# Designing an antibody Fv against an Enterobacter ANR family regulator

The site on this ANR family transcriptional regulator from Enterobacter asburiae posed a mixed chemical problem. Its helices and loops placed greasy side chains beside both acids and bases, so a binder had to cover nonpolar surface while accommodating charges of either sign.

Target sequence: MTAERRGLGKEAEERYIMMATKAAELERSGEYCSAAKAWRHDALFALHQKNEVWAESRAVLCSYRVPVERGSST

Starting antibody Fv: VH: EVQLVESGGGLVQPGGSLRLSCEASEITLSYYVMNWVRQAPGKGLEWVSIISVSGRTNYADSVKGRFTISRDNSKNTMYLQMNSLRAEDTAVYYCARINYENGSGFWGQGTLVTVSS VL: QSVLTQPPSVSAAPGQKVTISCSGSSSSIADSDISWYQQLPGTAPKLLIYDNDERPSGIPDRFSGSKSGTSATLGITGLQTGDEADYYCGTLDYIGVRLVFGGGTKLTVL

A model of the two together, with the target as the first chain:
């Protein structure tokens, strides 16, 4: 076993956290279309089902917040 | 070195079935978003299927209902079950990961599937 | 439905620089992370660039990537005859949950 293999679970969790942090920042700044996309991307990389469900829920909520004018999310 | 090794390709008649395998070394496959990608002779790359870290799947429209991606974590192996094969499914099939961290082994070397009468 | 468009071919002499473009619809690339792949004749694709401009270990710095607006660019300097290959851009479509590839660009050296 290499050192890379022993650390892969920690790296996968750190990757998820980094992506989730970026998605949350977009959401806080009101970039709801971009935030919804970021949360859906983040969900693909969740190790834990609870985090996957959370990320998908944030994506849905962000999609509802997108202004009606143009660029409606989905 | 991280390696992805595909197997299970071969010659099959239209309507037949094959099961492709992708065995990973030096990584735990379930920590990565994994894909099957195919390339018909002389053509470009065509995405086939994805499996997420949590096990959620999706498929190209051209293979939905006929192909099934799956994973056996105890064997560190991903599979593509291909049913109702057609001539247009003839291609080299690659497994590929999309978690683009440090390291190597992002694509396997491919396994050839030929669908011909 | 977004399509990634690449020129079908580019060429340049050994030692020179070439760029390969990858264009999408107006918004499809702006929020996407673009990867580039090299496929030498008769071989599997190899990752050259990820996250728009990052190189995996072992890829020399004469390969570079950039993204601006609706376009991504692969740059190759100091061209060698061994760089003759097909080059693909690709991205993960978050909405469709699928990989999307460009049509590929054949690079000819000389």
């Amino acid at each position: 076993m290499t050192a890379e293999r022993r650390g892969l679970g920690k790296e996968a969790e750190e990757r998820y956290i980094m992506m989730a942090t970026k998605a949350a920042e977009l959401e806080r700044s009101g970039e709801y279309c971009s935030a919804a996309k970021a949360w859906r991307h983040d969900a693909l990389f969740a190790l834990h089902q609870k985090n996957e469900v959370w990320a998908e829920s944030r994506a849905v909520l962000c999609s509802y917040r997108v202004p009606v004018e143009r660029g409606s999310s989905t | 070195e991280v390696q992805l090794v595909e197997s299970g390709g071969g010659l099959v008649q239209p309507g037949g079935s094959l099961r492709l395998s992708c065995e990973a070394s030096e990584i735990t496959l379930s920590y990565y978003v994994m894909n099957w990608v195919r390339q018909a002779p002389g053509k470009g790359l065509e995405w086939v299927s994805i499996i997420s870290v949590s096990g959620r799947t999706n498929y190209a429209d051209s293979v939905k209902g006929r192909f099934t991606i799956s994973r056996d974590n105890s064997k560190n192996t991903m599979y593509l079950q291909m049913n109702s094969l057609r001539a247009e499914d003839t291609a080299v099939y690659y497994c590929a990961r999309i978690n683009y961290e440090n390291g190597s082994g992002f694509w396997g070397q491919g396994t050839l599937v030929t669908v011909s009468s | 439905q977004s399509v990634l468009t690449q020129p079908p071919s580019v060429s340049a002499a050994p030692g020179q620089k070439v760029t390969i473009s990858c264009s999408g619809s107006s918004s499809s690339i702006a929020d996407s992370d673009i990867s580039w792949y090299q496929q030498l004749p008769g071989t599997a694709p190899k990752l050259l660039i990820y996250d728009n401009d990052e190189r995996p270990s072992g890829i020399p710095d004469r390969f570079s990537g950039s993204k601006s607006g609706t376009s991504a660019t692969l740059g190759i300097t100091g061209l060698q005859t061994g760089d003759e290959a097909d080059y693909y851009c690709g991205t993960l479509d978050y909405i469709g949950v699928r990989l999307v590839f460009g049509g590929g660009t054949k690079l000819t050296v000389l």

All structures and binding effects described here were computed, and none is an experimental measurement. Heavy- and light-chain residues carry the prefixes H: and L:, while unprefixed residues belong to the target. Numbering is sequential along each chain. At each step, a script made substitutions in the best design so far, and the variant was compared with that design.

## 1. H:V53P + H:I98S

H:Val53 in CDR-H2 touched Phe45, Ala46 and Leu47 and formed a backbone hydrogen bond with Leu44. H:Ile98 in CDR-H3 rested against Phe45. The pair was expected to enhance affinity and was carried forward.

Proline kept Phe45 and Leu47 but lost the hydrogen bond, while serine only grazed Phe45. H:Tyr100 gained contact with Met19 and His41, including a backbone hydrogen bond to the latter, although L:Ile95 and L:Val97 lost contacts. A stiffer CDR-H2 and more room for the tyrosine may both have helped.

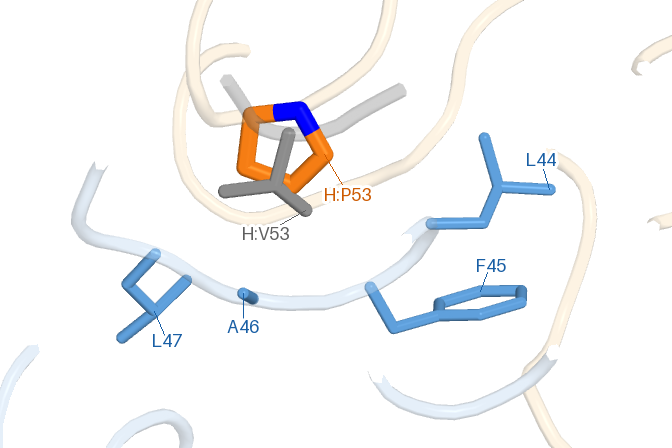
H:V53P beside Leu44, Phe45, Ala46 and Leu47, with the old side chain gray, the new one orange and target residues blue. Each close-up shows one of several predicted models, with close polar atoms joined by dashes; the text goes by what most predictions agree on, which may be fewer bonds.

## 2. H:P53Y + L:I95V

H:Pro53 lay against Phe45 and Leu47, and L:Ile95 in CDR-L3 brushed Arg40. Together, the substitutions were expected to reduce affinity greatly, and both were dropped. The variant could not be placed reliably on the target. Tyrosine may have been too bulky for the proline's niche, though its effect was not isolated.

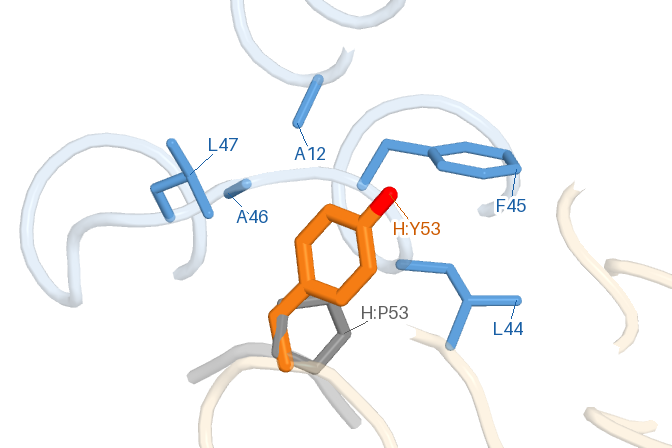
H:P53Y with Ala12, Leu44, Phe45, Ala46 and Leu47.

## 3. H:I27Y

H:Ile27 in CDR-H1 made marginal contact with Leu8. Tyrosine was expected to leave affinity about the same and was not kept. It found no consistent partner, and H:Glu101 lost its salt bridge to Arg15, suggesting that neither interaction contributed much.

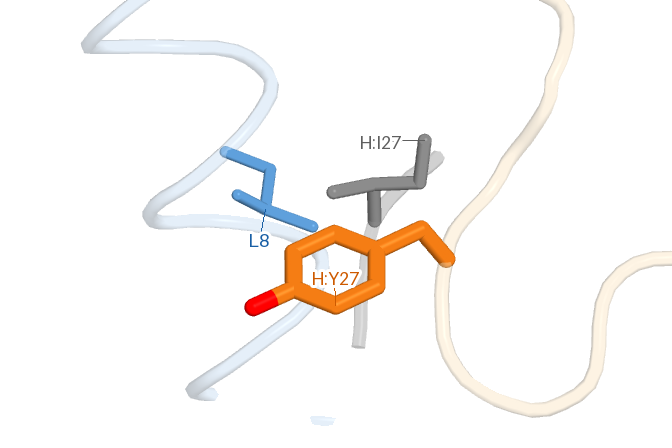
H:I27Y near Leu8.

## 4. H:Y31L

H:Tyr31 in CDR-H1 covered Leu8, Gly9, Ala12 and Leu47. Little change in affinity was expected with leucine, so the tyrosine stayed. Leucine retained all these partners except Leu8. This nonpolar patch apparently accepted an aliphatic side chain as readily as an aromatic one.

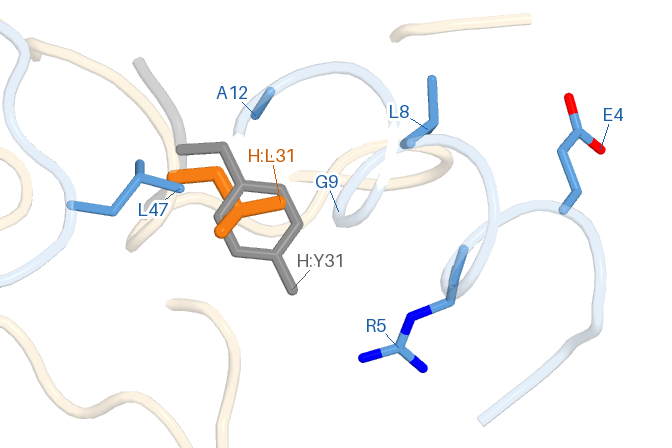
H:Y31L with Leu8, Gly9, Ala12 and Leu47.

## 5. H:S98R

H:Ser98 sat at the edge of Phe45. Arginine was expected to reduce affinity and was discarded. It made fuller contact with Phe45, but H:Tyr100 lost its hold on His41 and a hydrogen bond to Asp42. The long, charged side chain probably disturbed a more useful neighbor.

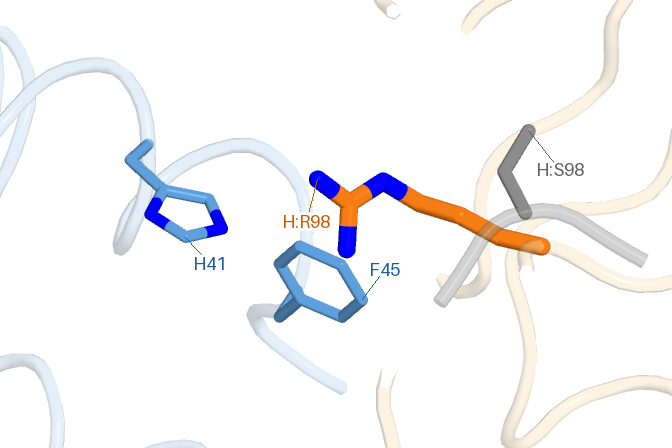
H:S98R beside His41 and Phe45.

## 6. H:S98V + L:Y94H

H:Ser98 grazed Phe45, while L:Tyr94 in CDR-L3 spanned Lys37, Arg40 and His41. The combination was expected to reduce affinity and was set aside.

Valine also only grazed Phe45, and histidine kept just His41. L:Asp31 drew closer to Lys37, but H:Tyr100 lost its hydrogen bonds to His41 and Asp42. Either the altered CDR-H3 or the smaller light-chain footprint could have been responsible.

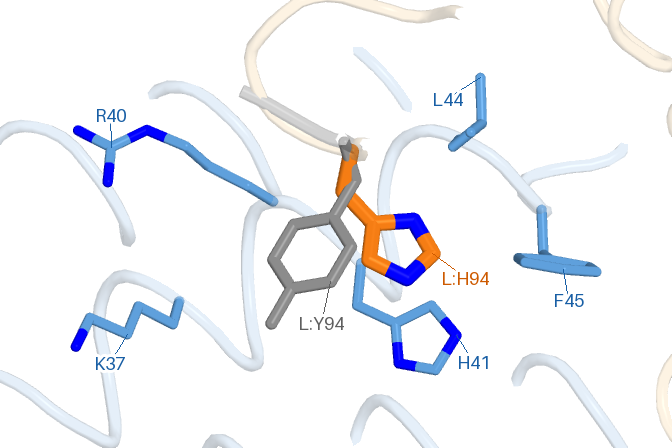
L:Y94H with Lys37, Arg40, His41, Leu44 and Phe45.

## 7. H:P53A

H:Pro53 contacted Phe45 and Leu47. Replacing it with alanine was expected to reduce affinity, so proline remained.

Alanine kept both contacts and restored the backbone hydrogen bond with Leu44, and L:Asp33 gained a salt bridge to Lys37. However, L:Leu92 lost Phe45 and H:Tyr100 lost Asp42. Proline's ring may have held the loop in a shape that suited the wider interface.

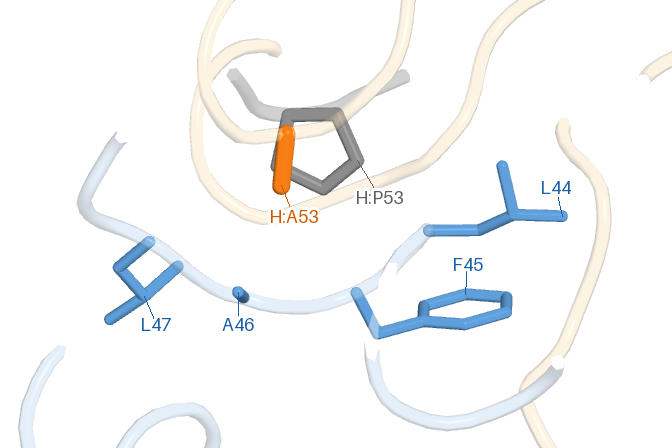
H:P53A beside Leu44, Phe45, Ala46 and Leu47.

## 8. H:S52P

H:Ser52 in CDR-H2 touched Leu44 lightly. A proline here was expected to reduce affinity and was not adopted. It pressed more closely on Leu44, but the binding pose shifted: H:Tyr31 and H:Pro53 lost Leu47, and H:Tyr100 lost Met19. Two consecutive prolines probably constrained the loop unfavorably.

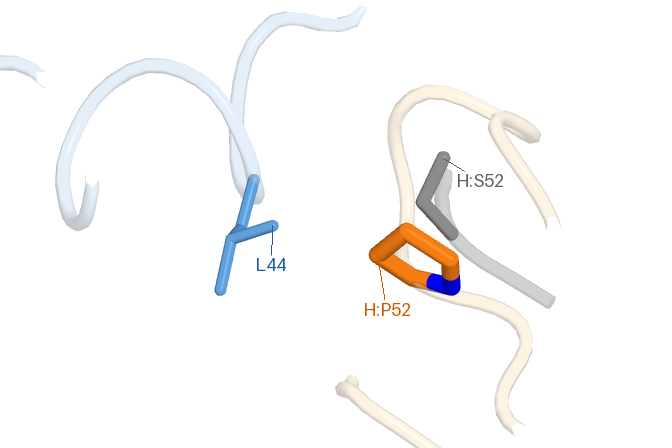
H:S52P next to Leu44.

## 9. H:I27V + L:D31Q

H:Ile27 skimmed Leu8, and L:Asp31 in CDR-L1 formed a salt bridge with Lys37. Affinity was expected to stay roughly level, and neither substitution was kept.

Valine settled against Leu8, glutamine only brushed Lys37, and H:Tyr100 lost nonpolar contact with His41. These changes may have been minor or may have offset one another.

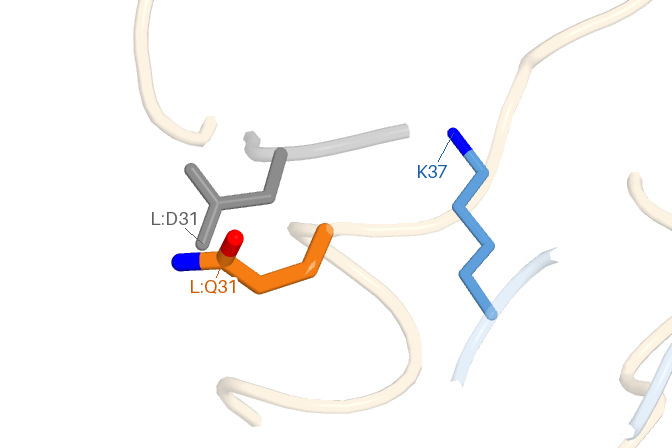
L:D31Q near Lys37.

## 10. L:D31E

This step altered L:Asp31, the salt-bridge partner of Lys37, on its own. Glutamate was expected to make little difference to affinity, so aspartate stayed. A backbone hydrogen bond to Lys37 replaced the salt bridge. Together with step 9, this suggested that the particular ion pair was dispensable.

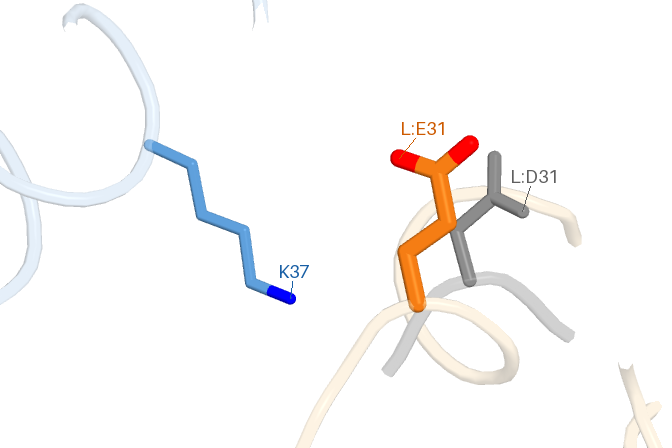
L:D31E near Lys37.

## 11. H:P53I

H:Pro53 rested on Phe45 and Leu47. Isoleucine was expected to reduce affinity and was dropped.

It added Ala46 and the backbone hydrogen bond with Leu44, while H:Tyr31 gained a backbone hydrogen bond to Arg15. As with alanine, though, L:Leu92 lost Phe45 and H:Tyr100 lost Asp42. Similar losses with a small and a large side chain pointed to backbone shape as proline's likely contribution.

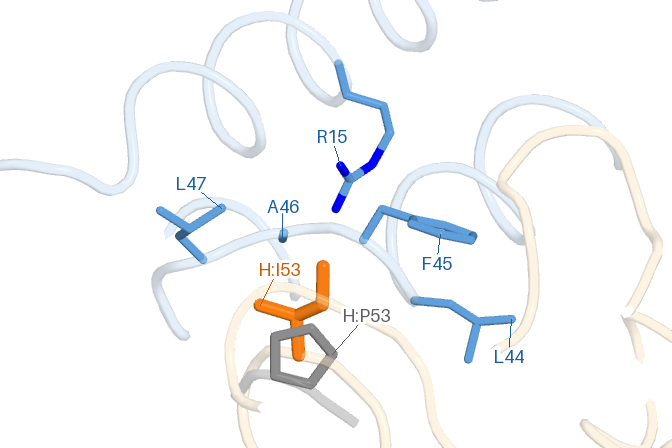
H:P53I with Arg15, Leu44, Phe45, Ala46 and Leu47.

## 12. H:R56N + H:Y100L

H:Arg56 in CDR-H2 formed a salt bridge with Glu56. H:Tyr100 contacted Met19, His41 and Phe45, with hydrogen bonds to His41 and Asp42. A large reduction in affinity was expected from the pair, which was discarded.

No dependable binding pose emerged. Removing a positive charge and a hydrogen-bonding aromatic side chain plausibly released two anchors at once, but their separate importance remained unknown.

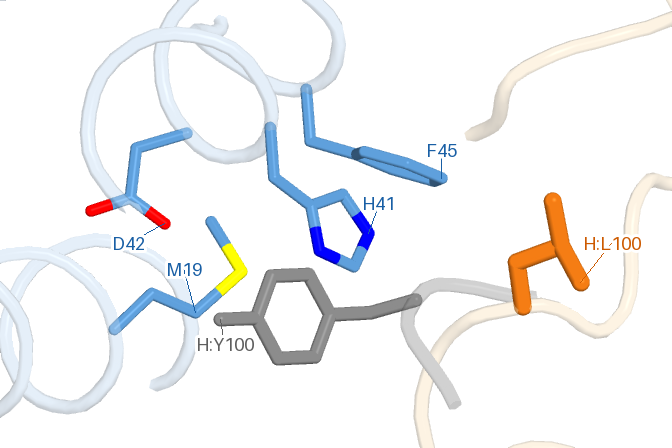
H:Y100L, with the variant laid onto the earlier design's pose, beside Met19, His41, Asp42 and Phe45.

## 13. H:S54G + H:S98Q

H:Ser54 in CDR-H2 formed a hydrogen bond with Glu52, and H:Ser98 bordered Phe45. These substitutions were expected to reduce affinity and were not retained.

Glycine made only faint contact with Ala46 and Glu52. Glutamine leaned on Phe45, which H:Pro53 lost, and H:Glu101 took over the Met19 contact and His41 backbone hydrogen bond from H:Tyr100. A looser CDR-H2, a rearranged CDR-H3 or both could explain the result.

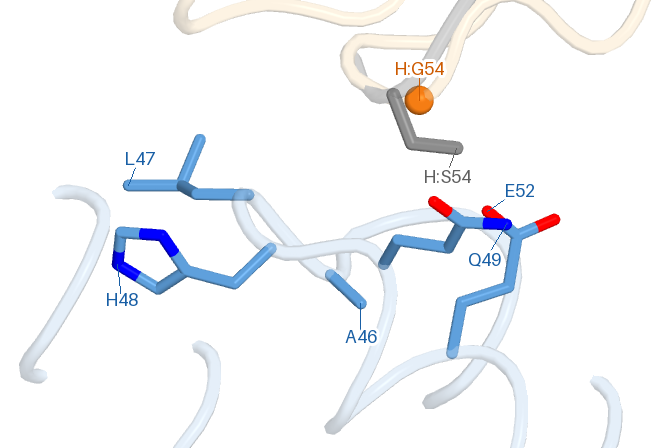
H:S54G with Ala46, Leu47, His48, Gln49 and Glu52.

## 14. H:S54A

Here H:Ser54, hydrogen-bonded to Glu52, was changed alone. Alanine was expected to enhance affinity, and the variant became the best design so far.

The methyl group lay against Glu52 in place of the hydrogen bond. Serine's hydroxyl may not have repaid the cost of shedding water, whereas alanine filled the space without that cost.

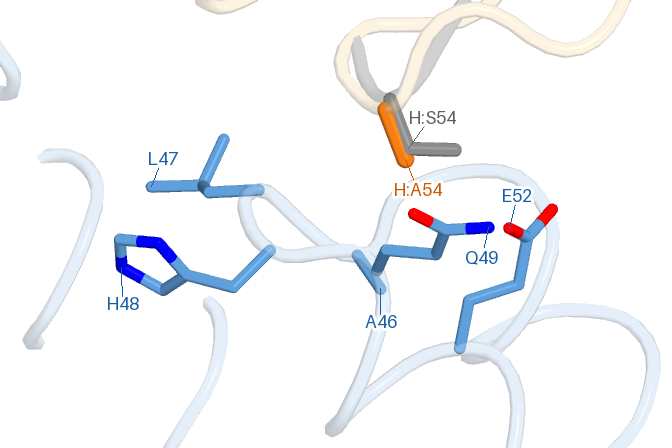
H:S54A with Ala46, Leu47, His48, Gln49 and Glu52.

## 15. H:N99D + L:Y94L

H:Asn99 in CDR-H3 lightly touched Phe45, while L:Tyr94 lay across Lys37, Arg40, His41 and Leu44. The pair was expected to enhance affinity, and both substitutions were carried forward.

Aspartate stayed at the margin of Phe45, and leucine kept Arg40 and His41. The Lys37 salt bridge passed from L:Asp31 to L:Asp33. A smaller residue may have let the light chain settle differently, or the added negative charge may have suited nearby bases. The contacts did not distinguish these explanations.

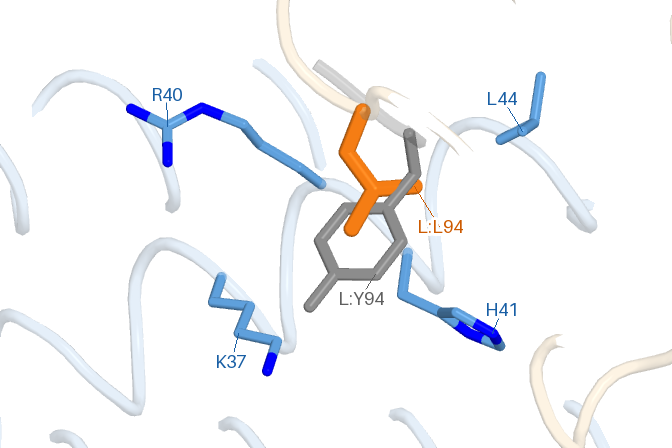
L:Y94L with Lys37, Arg40, His41 and Leu44.

## 16. H:P53A

H:Pro53 still contacted Phe45 and Leu47 in the updated design. In this background, too, alanine was expected to reduce affinity, and proline was retained. Alanine regained the backbone hydrogen bond with Leu44 but gave up Leu47, and L:Leu92 again lost Phe45. This supported a role for proline in positioning the interface.

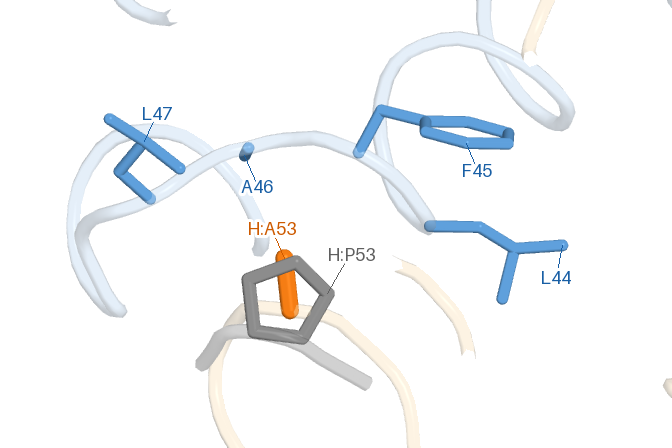
H:P53A beside Leu44, Phe45, Ala46 and Leu47.

## 17. H:A54E + L:L94I

H:Ala54 touched Glu52 and formed a backbone hydrogen bond with Ala46. L:Leu94 contacted Arg40 and His41. Changing both was expected to reduce affinity, so neither was replaced.

Glutamate reached Leu47, His48 and Gln49, forming a hydrogen bond to the Gln49 backbone, but brought its charge close to Glu52. Isoleucine added Lys37 and Leu44, and H:Ser98 moved against Phe45. Meanwhile, H:Tyr100 lost nonpolar contact with His41, and L:Asp33 lost its salt bridge. Repulsion between the glutamates was a plausible cause, although the isoleucine could also have contributed.

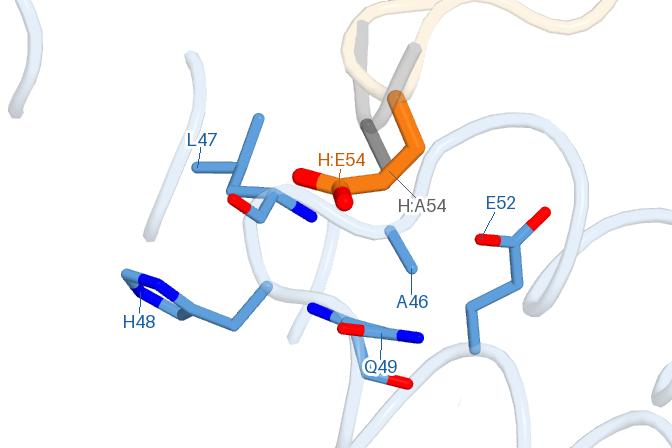
H:A54E with Ala46, Leu47, His48, Gln49 and Glu52.

## 18. L:S32W

L:Ser32 in CDR-L1 made only glancing contact with Lys37. Essentially unchanged affinity was expected with tryptophan, which was not kept. It engaged Lys37 no more than serine had, so its bulk probably lay outside the interface.

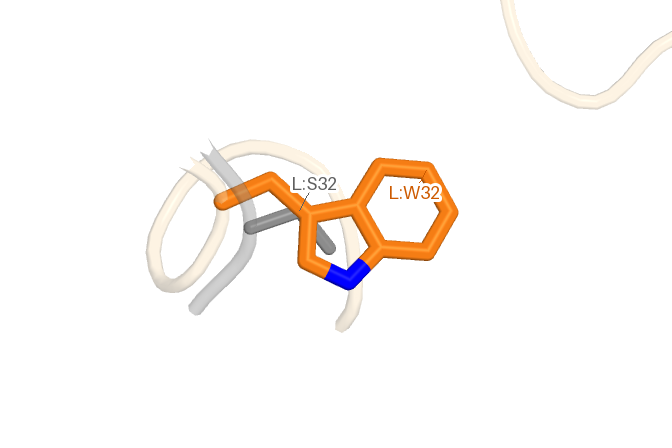
L:S32W, with no target residue close enough to be drawn.

## The final design and what the target wants

The best design overall came from step 15 and carried H:V53P + H:S54A + H:I98S + H:N99D + L:Y94L. It was expected to enhance affinity greatly relative to the start, although confidence in its modelled interface was only moderate.

Final antibody Fv: VH: EVQLVESGGGLVQPGGSLRLSCEASEITLSYYVMNWVRQAPGKGLEWVSIISPAGRTNYADSVKGRFTISRDNSKNTMYLQMNSLRAEDTAVYYCARSDYENGSGFWGQGTLVTVSS VL: QSVLTQPPSVSAAPGQKVTISCSGSSSSIADSDISWYQQLPGTAPKLLIYDNDERPSGIPDRFSGSKSGTSATLGITGLQTGDEADYYCGTLDLIGVRLVFGGGTKLTVL

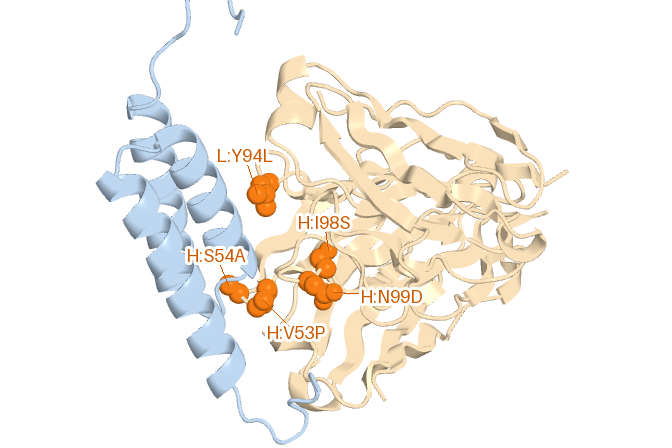
The whole final complex, with the target pale blue, the binder pale orange and the side chains that differ from the start as orange spheres.

The predictions favored nonpolar cover over Leu44, Phe45 and Leu47, supplied largely by H:Val33, H:Pro53, L:Leu92 and H:Tyr31, where leucine served about as well. In CDR-H2, they favored serine over proline at H:52, rigid proline at H:53 and a small, nonpolar alanine at H:54. In CDR-H3, they favored a small serine at H:98, apparently leaving the aromatic H:Tyr100 free to engage His41 and Phase45-side surface, with the Phe45 ring at its center.

Around this core, the preferred design set the basic H:Arg56 against Glu56, the acidic L:Asp33 against Lys37 and the aliphatic L:Leu94 against Arg40 and His41. Support for L:Leu94 and H:Asp99 came only from their joint substitution. The changes tried at H:27, L:31 and L:32 made little difference.

The predictions argued against replacing H:Pro53, enlarging H:98 or removing H:Arg56 and H:Tyr100 together, and more tentatively against placing an acid beside Glu52. Extra contacts at a substituted position were a poor guide to predicted affinity when established contacts were lost elsewhere.